Researcher: A loop tyrosine, set among alanines and prolines, stands out on our target, a head-tail adaptor protein from Actinomadura.

The target sequence is: MGNPVGAVMGLLAATLGPDSLTVIQPGPTDAHGDPAGPDARALVAGCQVQPAGSTENNDSGDTVTTRMRVYAPAYAPVTATSRIEWNTLPWDVEGEPQVWPGPTGAPHHMEFVIVRTTG

The starting minibinder is: SLPFFNFENMTEEDFKYLVKAIRELKKEEPNLSKQQKLFIISMLEVFSEKLKDTMKDKDILKMAKEIIEELRR

Predicted structure:
Amino acid sequence: MGNPVGAVMGLLAATLGPDSLTVIQPGPTDAHGDPAGPDARALVAGCQVQPAGSTENNDSGDTVTTRMRVYAPAYAPVTATSRIEWNTLPWDVEGEPQVWPGPTGAPHHMEFVIVRTTG
Amino acid sequence: SLPFFNFENMTEEDFKYLVKAIRELKKEEPNLSKQQKLFIISMLEVFSEKLKDTMKDKDILKMAKEIIEELRR
Repeated sequence: MGNPVGAVMGLLAATLGPDSLTVIQPGPTDAHGDPAGPDARALVAGCQVQPAGSTENNDSGDTVTTRMRVYAPAYAPVTATSRIEWNTLPWDVEGEPQVWPGPTGAPHHMEFVIVRTTG
Repeated sequence: SLPFFNFENMTEEDFKYLVKAIRELKKEEPNLSKQQKLFIISMLEVFSEKLKDTMKDKDILKMAKEIIEELRR
């Protein structure tokens, strides 16, 4: 490891933006599919959330799917089964989160898409 | 410019290093911004939760909790 204070300063400098989100991992279920324990919740600060498009489905007239791209610190405990609370709304993770090494050797970031359907 | 942390396999030694580094940072940078404090809090909470049942050095978990409480003031 290098200089420990410099390592933390680098992590702080690598924060991607001002957004915070809550990562929710569903709790376990029993053999009947009923809840058997609480969800796990973790706040992740230092994220950036950007629009990634919206799709309106006109077959029934009213469904909108909104996608946001999230850049998060690499330590974020996000998996494909996670749910996200952001902007006071619930979102699902779409696909697998990707962890990227930084081109400068800085702590890496995680990238994933969150989706919400309304209608 | 930064050492690489193995976030997928954070060891007890890695977490001990991180907690002690943050304590030293607070001494050197007394005027951390609100966003910097929130980032540190988030990081300590995520790793404290991951390691709570396996960490043998309970003093490090206590130190992390104390740092979190100080930063929330």

Modeller: All structures and shifts in binding here are computed, and no measurement confirms them. The starting design has no reliably predicted placement on the target, so its residues have no contacts to cite.

Researcher: The first round changes binder Leu32, in a loop, to Ala. Is that a gain or a loss?

Modeller: A predicted loss. The placement stays uncertain, so contacts cannot explain it. We keep the start as the working design.

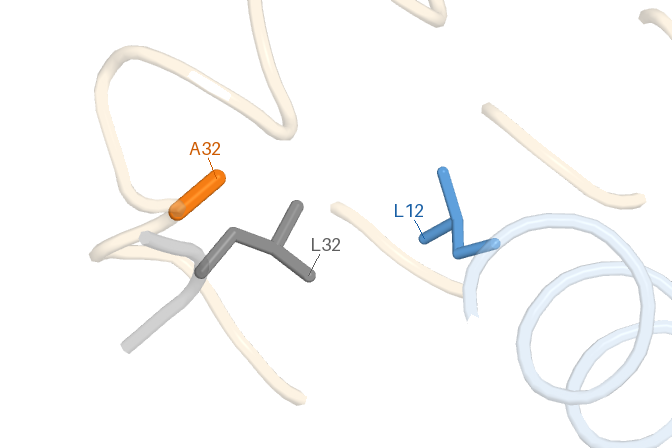
Binder Leu32 to Ala near target Leu12, with the old side chain gray, the new one orange and target residues blue. Throughout, dashed lines are the polar contacts of just the one model drawn; the text follows the consensus of the predictions, so the two can differ.

Researcher: What is the expected outcome of Glu28 to Gln, in the binder's first helix?

Modeller: Likely comparable to the working design, which stays. Gln28 rests against target Val5, but removing the charge brings no evident benefit.

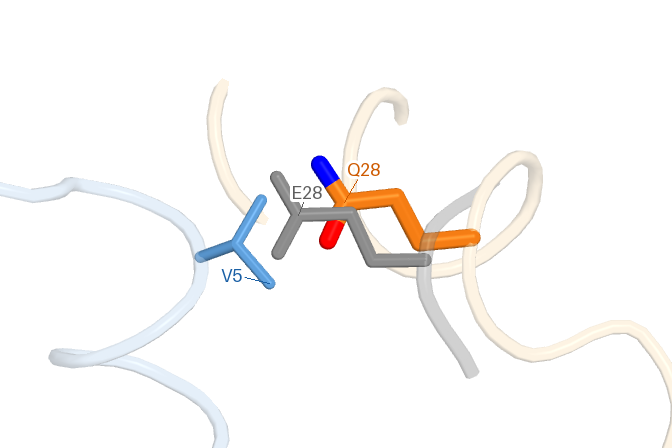
Glu28 to Gln, with target Val5.

Researcher: Take Phe5 to Leu in the binder's opening loop, with Gln35 to Asn and Leu38 to Tyr in its second helix. Would dropping this variant mean missing a better binder?

Modeller: No, predicted binding declines. Without a dependable pose, I cannot single out a cause.

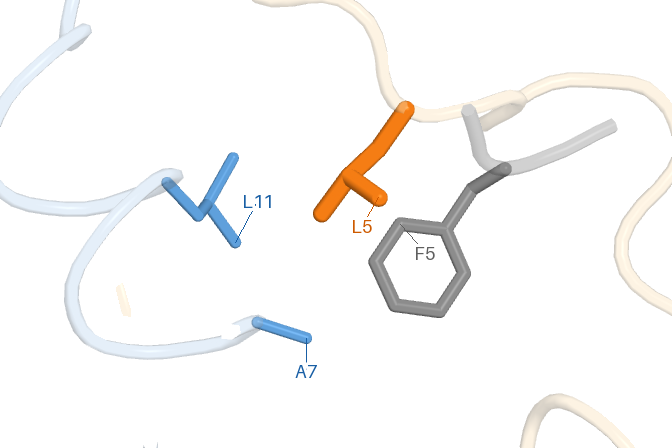
Phe5 to Leu near target Ala7 and Leu11, with the old binder laid onto the new pose.

Researcher: True or false: binder Leu2 to Tyr and Phe4 to Tyr, both in that loop, plus Gln35 to Val would favor binding.

Modeller: False; they are predicted to disfavor it. The added aromatic hydroxyls and the greasier helix residue leave the placement unresolved.

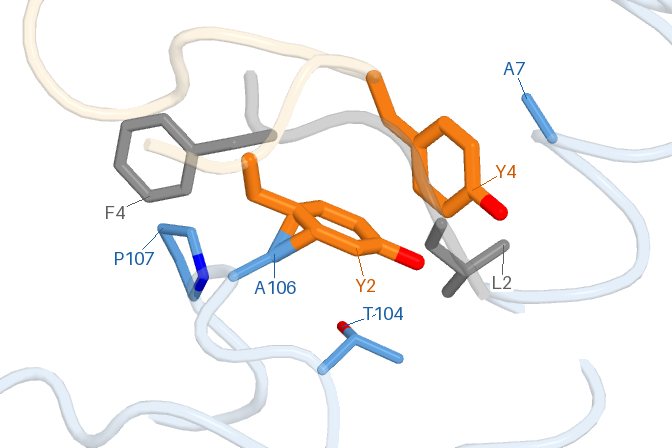
Leu2 to Tyr and Phe4 to Tyr near target Ala7, Thr104, Ala106 and Pro107, with the old binder laid onto the new pose.

Researcher: Estimate the effect of binder Leu2 to Glu, Phe4 to Leu and, in the second helix, Ser42 to Lys.

Modeller: They likely impair binding. Two charges arrive and a ring goes, but no trustworthy pose shows which matters. The start remains the working design.

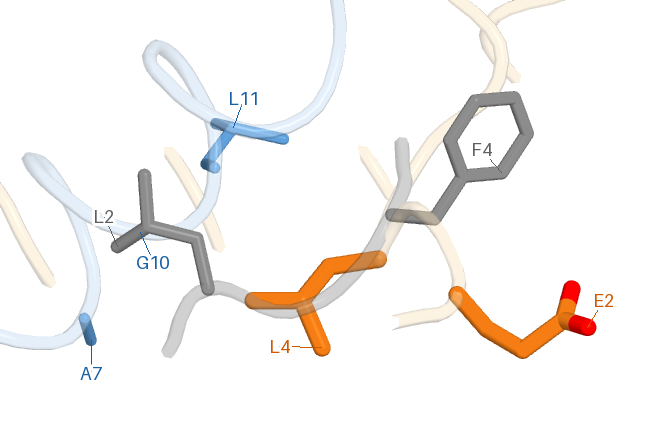
Phe4 to Leu and Leu2 to Glu near target Ala7, Gly10 and Leu11, with the old binder laid onto the new pose.

Researcher: Sort binder Phe39 to Met, in the second helix: stronger, weaker or no change?

Modeller: Stronger, by prediction. The binder now has a defined placement, with Met39 against target Leu12, Thr15 and Ala45. A flexible hydrophobic chain may fit between these residues more easily than a rigid ring. Met39 enters the working design.

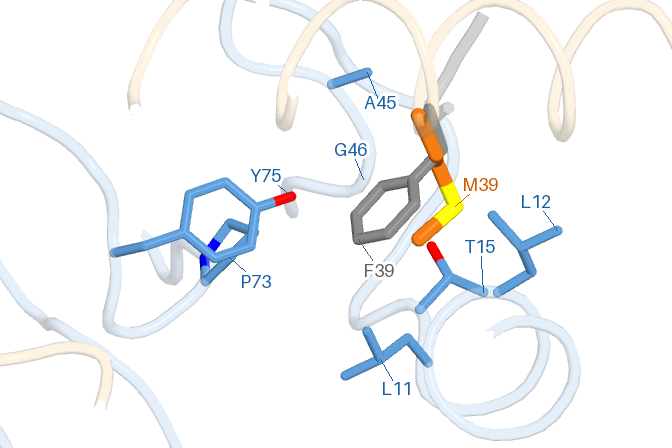
Phe39 to Met, with target Leu11, Leu12, Thr15, Ala45 and Tyr75.

Researcher: Binder Leu2 grazes target Gly10, Ala21 in the first helix sits on target Pro4, and Phe47 in the second meets target Tyr75. Are Leu2 to Val, Ala21 to Tyr and Phe47 to Leu together a gain or a loss?

Modeller: A predicted loss, so we leave them out. Val2 meets target Ala7, and Tyr21 spreads over target Met1, Pro4 and Ala7, but Leu47 hardly reaches Tyr75. Binder Glu8 and Ser42 also lose packing. Either the bulk at 21 or the missing ring at 47 could be responsible.

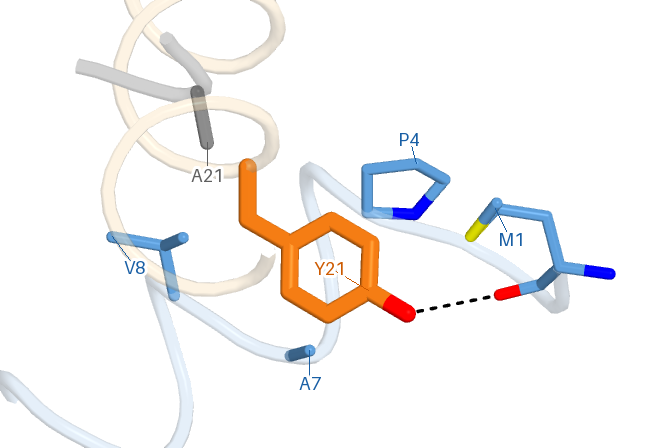
Ala21 to Tyr, with target Met1, Pro4, Ala7 and Val8.

Researcher: Binder Phe7 lies on target Leu11 and Tyr75, Glu8 on target Pro107, and Glu45 brushes target Leu43. What do you expect from Phe7 to Asp, Glu8 to Gly and Glu45 to Lys?

Modeller: Likely impaired binding, and the pose becomes uncertain. Asp puts a charge where a ring covered nonpolar surface, a plausible cost, though the other changes may contribute. None is kept.

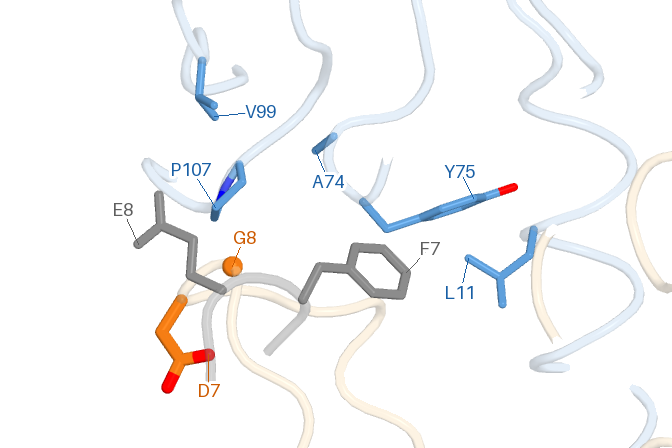
Phe7 to Asp and Glu8 to Gly near target Leu11, Tyr75 and Pro107, with the variant laid onto the earlier pose.

Researcher: Binder Ala21 sits on target Pro4. Would skipping Ala21 to Gly mean missing a better binder?

Modeller: Yes, it is predicted to bind better and joins the working design. Gly21 only skims target Pro4, Val5 and Val8. Binder Tyr17 gains a hydrogen bond to the backbone of target Gly2, while binder Leu25 leaves Val8. Glycine usually costs helix stability, but here it may let the two helices settle closer, which would also fit the Tyr21 result.

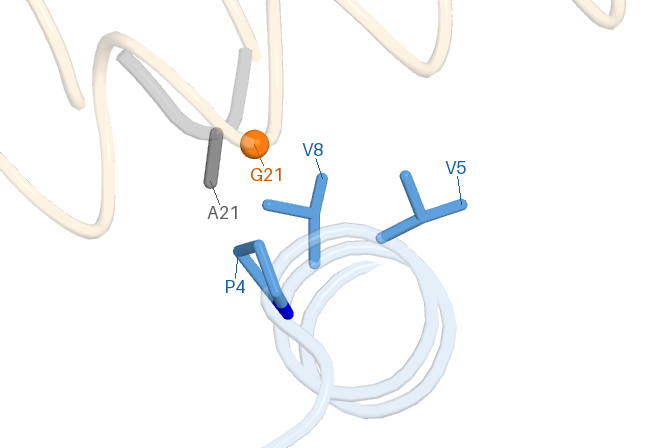
Ala21 to Gly, with target Pro4, Val5 and Val8.

Researcher: Binder Phe4 has no lasting target contact, Glu28 touches target Val5, and Val46 lies on target Tyr75 and Pro77. True or false: Phe4 to Leu, Glu28 to Arg and Val46 to Ser would favor binding.

Modeller: True, as modelled, and all three carry forward. Leu4 still lacks a steady partner, Arg28 just brushes Val5, and Ser46 keeps both of valine's neighbors. Binder Phe7, Lys20 and Ser42 gain packing, while Gln36 and Ile40 leave target Leu12. A smaller residue at 46 may let the helix shift, but no change can claim the credit alone.

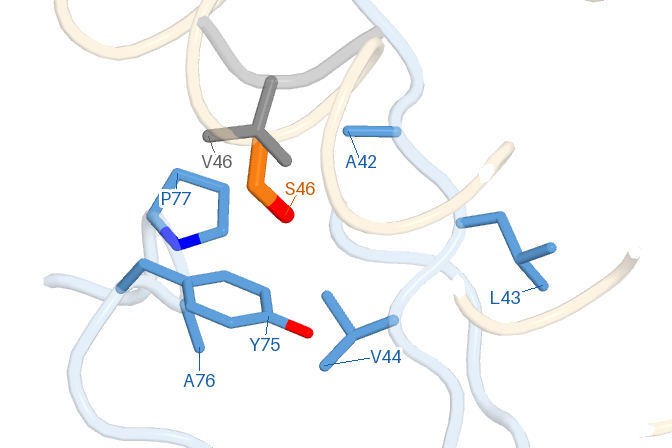
Val46 to Ser, with target Leu43, Val44, Tyr75 and Pro77.

Researcher: Binder Phe5 covers target Ala7 and Leu11, Arg28 grazes target Val5, and Met43 contacts target Leu11, Leu12 and Tyr75. Estimate Phe5 to Tyr, Arg28 to Trp and Met43 to Glu.

Modeller: They likely impair binding severely, with no reliable pose left, so we discard them. My main suspect is Glu43, since burying a charge among two leucines and a ring is costly, but it is not tested alone.

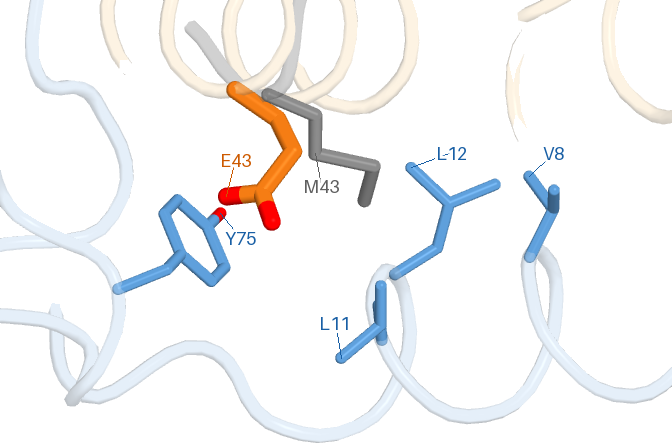
Met43 to Glu near target Val8, Leu11, Leu12 and Tyr75, with the variant laid onto the earlier pose.

Researcher: Binder Tyr17 lies against target Gly2 and Pro4 and now hydrogen-bonds to the backbone of target Asn3. Binder Leu18 skims target Val8 and Leu11, and Arg72, in the third helix, skims target Leu43. Sort Tyr17 to Ile, Leu18 to Phe and Arg72 to Ser: stronger, weaker or no change?

Modeller: Far weaker, by prediction, and the placement is lost. Ile has no hydroxyl for hydrogen bonding, and Phe18 may crowd the target helix, though I cannot separate these effects. The working design stands.

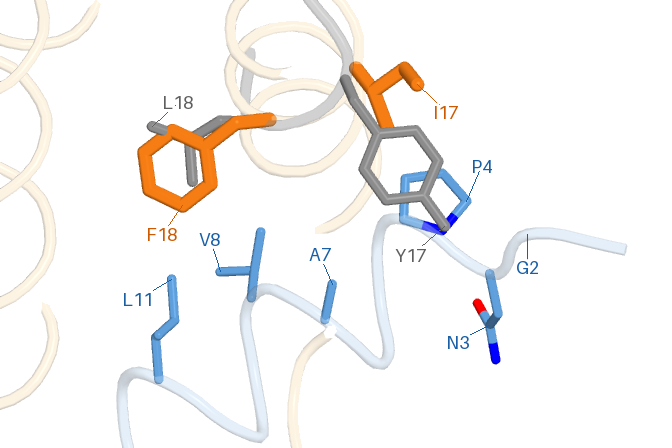
Tyr17 to Ile and Leu18 to Phe near target Asn3, Pro4, Val8 and Leu11, with the variant laid onto the earlier pose.

Researcher: Binder Ser46 rests on target Tyr75 and Pro77. Is Ser46 to Leu a gain or a loss?

Modeller: A predicted loss, so Ser stays. Leu46 has the same partners, but binder Ile41 and Ser42 lose packing on the target strand at Leu43 and Val44, and Lys20 leaves target Pro4. Binder Gln35, Gln36 and Ile40 gain contacts instead. The extra bulk probably tilts the helix, so a greasier residue need not help even beside a ring.

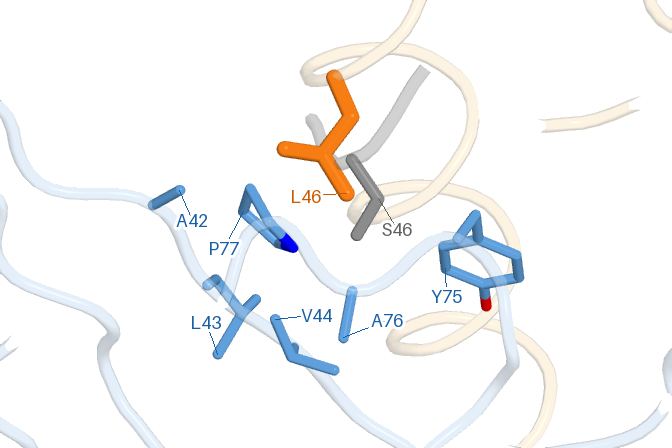
Ser46 to Leu, with target Leu43, Val44, Tyr75 and Pro77.

Researcher: Binder Phe7 contacts target Ala74, Tyr75 and Pro107, Glu8 grazes Pro107, and Lys26 has no steady target partner. What is the expected outcome of Phe7 to Pro, Glu8 to Leu and Lys26 to Leu?

Modeller: Likely comparable, so the working design is unchanged. Pro7 keeps the ring's partners, Leu8 settles on target Val99 and Pro107, and Leu26 finds no lasting contact. Binder Met10 reaches Tyr75, and Lys50 trades packing there for a hydrogen bond to its backbone. The added contacts bring no net predicted benefit.

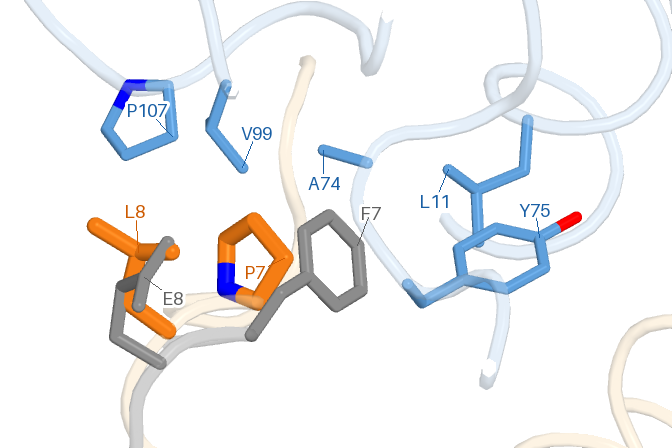
Phe7 to Pro and Glu8 to Leu, with target Ala74, Tyr75, Val99 and Pro107.

Researcher: Binder Phe5 lies across target Ala7 and Leu11. Would passing over Phe5 to Pro mean missing a better binder?

Modeller: No, predicted binding declines, and Phe stays. Pro5 holds no steady contact, although binder Phe7 picks up Leu11. Proline probably lacks the reach to cover this hydrophobic face, and it also constrains the loop.

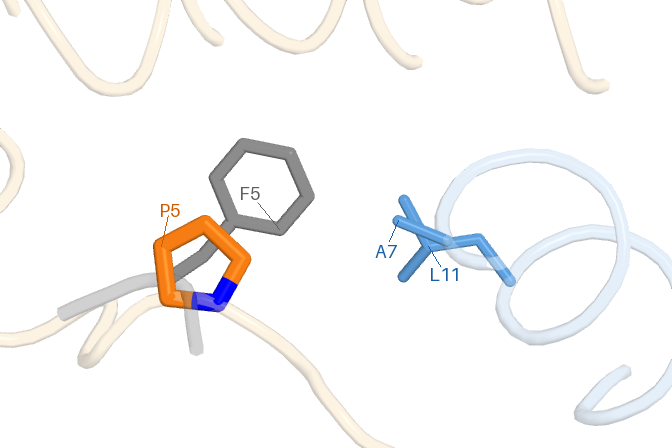
Phe5 to Pro, with target Ala7 and Leu11.

Researcher: Binder Phe47 sits against target Tyr75. True or false: Phe47 to Tyr would favor binding.

Modeller: False; it is predicted to disfavor binding sharply, so we keep Phe. Tyr47 still meets Tyr75, but binder Lys20, Ser42 and Lys50 lose packing, while Ile40 gains target Leu12. The hydroxyl may lack room or a polar partner, though the contacts do not explain so large a drop.

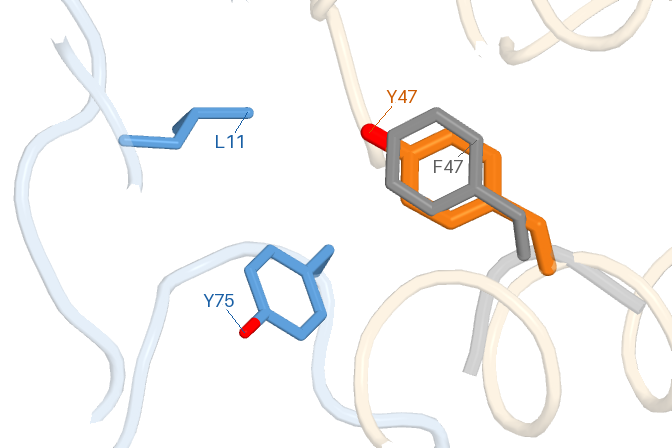
Phe47 to Tyr, with target Leu11 and Tyr75.

Researcher: Binder Glu24 touches target Val5, and Phe47 touches target Tyr75. Binder Ser42 lies along target Leu43, Val44 and Ala45, hydrogen-bonding to the backbone of Leu43 and Ala45. Estimate Glu24 to Arg, Ser42 to Asn and Phe47 to Leu.

Modeller: They likely impair binding greatly, and no dependable pose remains, so none is kept. Asn may be too long for serine's close fit against the strand, but the charge reversal and the lost ring could also matter.

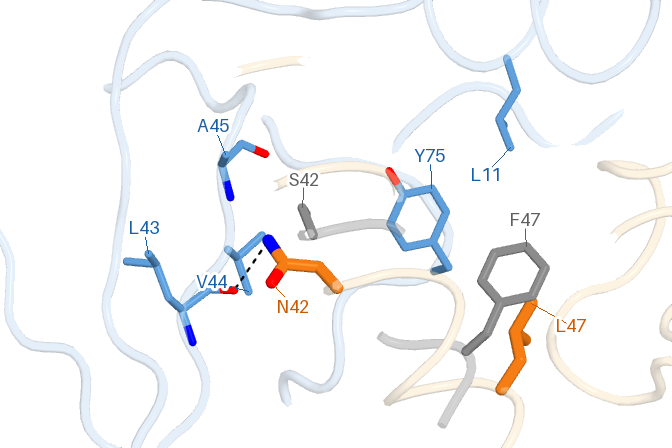
Ser42 to Asn and Phe47 to Leu near target Leu43, Val44, Ala45 and Tyr75, with the variant laid onto the earlier pose.

Researcher: Binder Leu4 has no steady target contact, Phe7 meets target Ala74, Tyr75 and Pro107, and Glu8 grazes Pro107. Sort Leu4 to Phe, Phe7 to Pro and Glu8 to Leu: stronger, weaker or no change?

Modeller: Stronger, by prediction, and all three are adopted. Phe4 covers target Ala7 and Leu11, Pro7 retains the old partners, and Leu8 meets target Val99 and Pro107. Binder Leu2 reaches target Thr104, and Phe5 and Met10 reach Tyr75, which Phe47 leaves. Pro7 and Leu8 gave no advantage alongside Leu4 and Leu26, so the reshaped loop may need Phe4. Position 26 differs too, however, so that remains an inference.

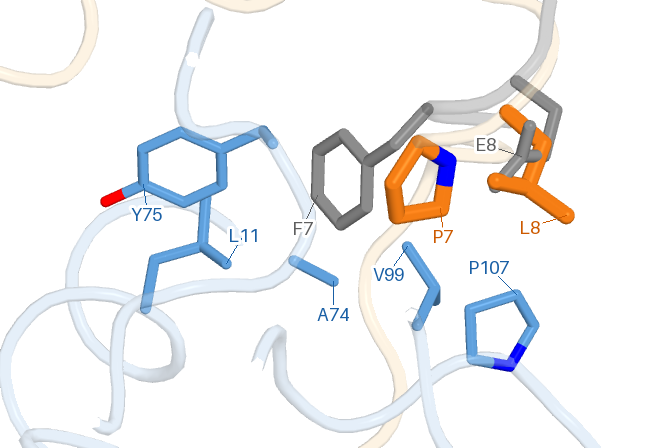
Phe7 to Pro and Glu8 to Leu, with target Ala74, Tyr75, Val99 and Pro107.

Researcher: Which design is best overall?

Modeller: This last one, with a confidently modelled interface and far better predicted binding than the start. It carries Pro7, Leu8, Gly21, Arg28, Met39 and Ser46, with the original Phe4 restored.

Its sequence is: SLPFFNPLNMTEEDFKYLVKGIRELKKREPNLSKQQKLMIISMLESFSEKLKDTMKDKDILKMAKEIIEELRR

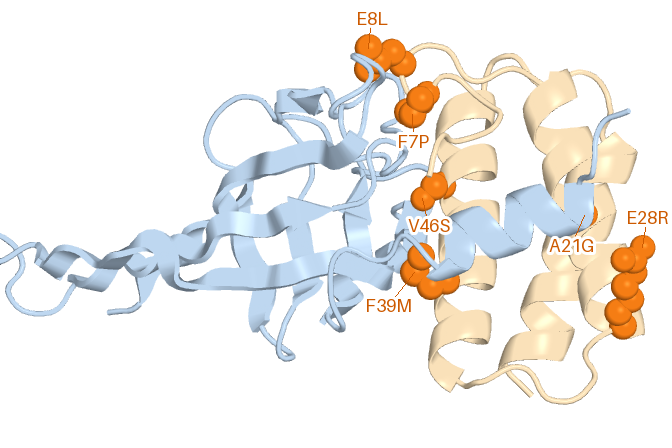
The final complex, with the target pale blue, the binder pale orange and side chains that differ from the start as orange spheres.

Researcher: What does this target want from a binder?

Modeller: The predictions favor close hydrophobic cover of target Leu11, Leu12 and Tyr75, supplied by flexible methionines at binder 39 and 43 and phenylalanines at 4 and 5. Binder Pro7 and Leu8 extend that cover to target Val99 and Pro107. They also favor small residues where the binder's helices come close: Gly21 by target Pro4, and Ser46 by Tyr75 and Pro77. Hydrogen bonds go to the target's backbone, from binder Tyr17 to Asn3, Ser42 to Leu43 and Ala45, Glu45 to Leu43, and Lys50 to Tyr75.

Single changes argue against Phe at binder 39, Pro at 5, Leu at 46 and especially Tyr at 47. Grouped changes suggest, less firmly, avoiding charges at 7 and 43, bulk at 21 and 42, and the loss of Tyr17.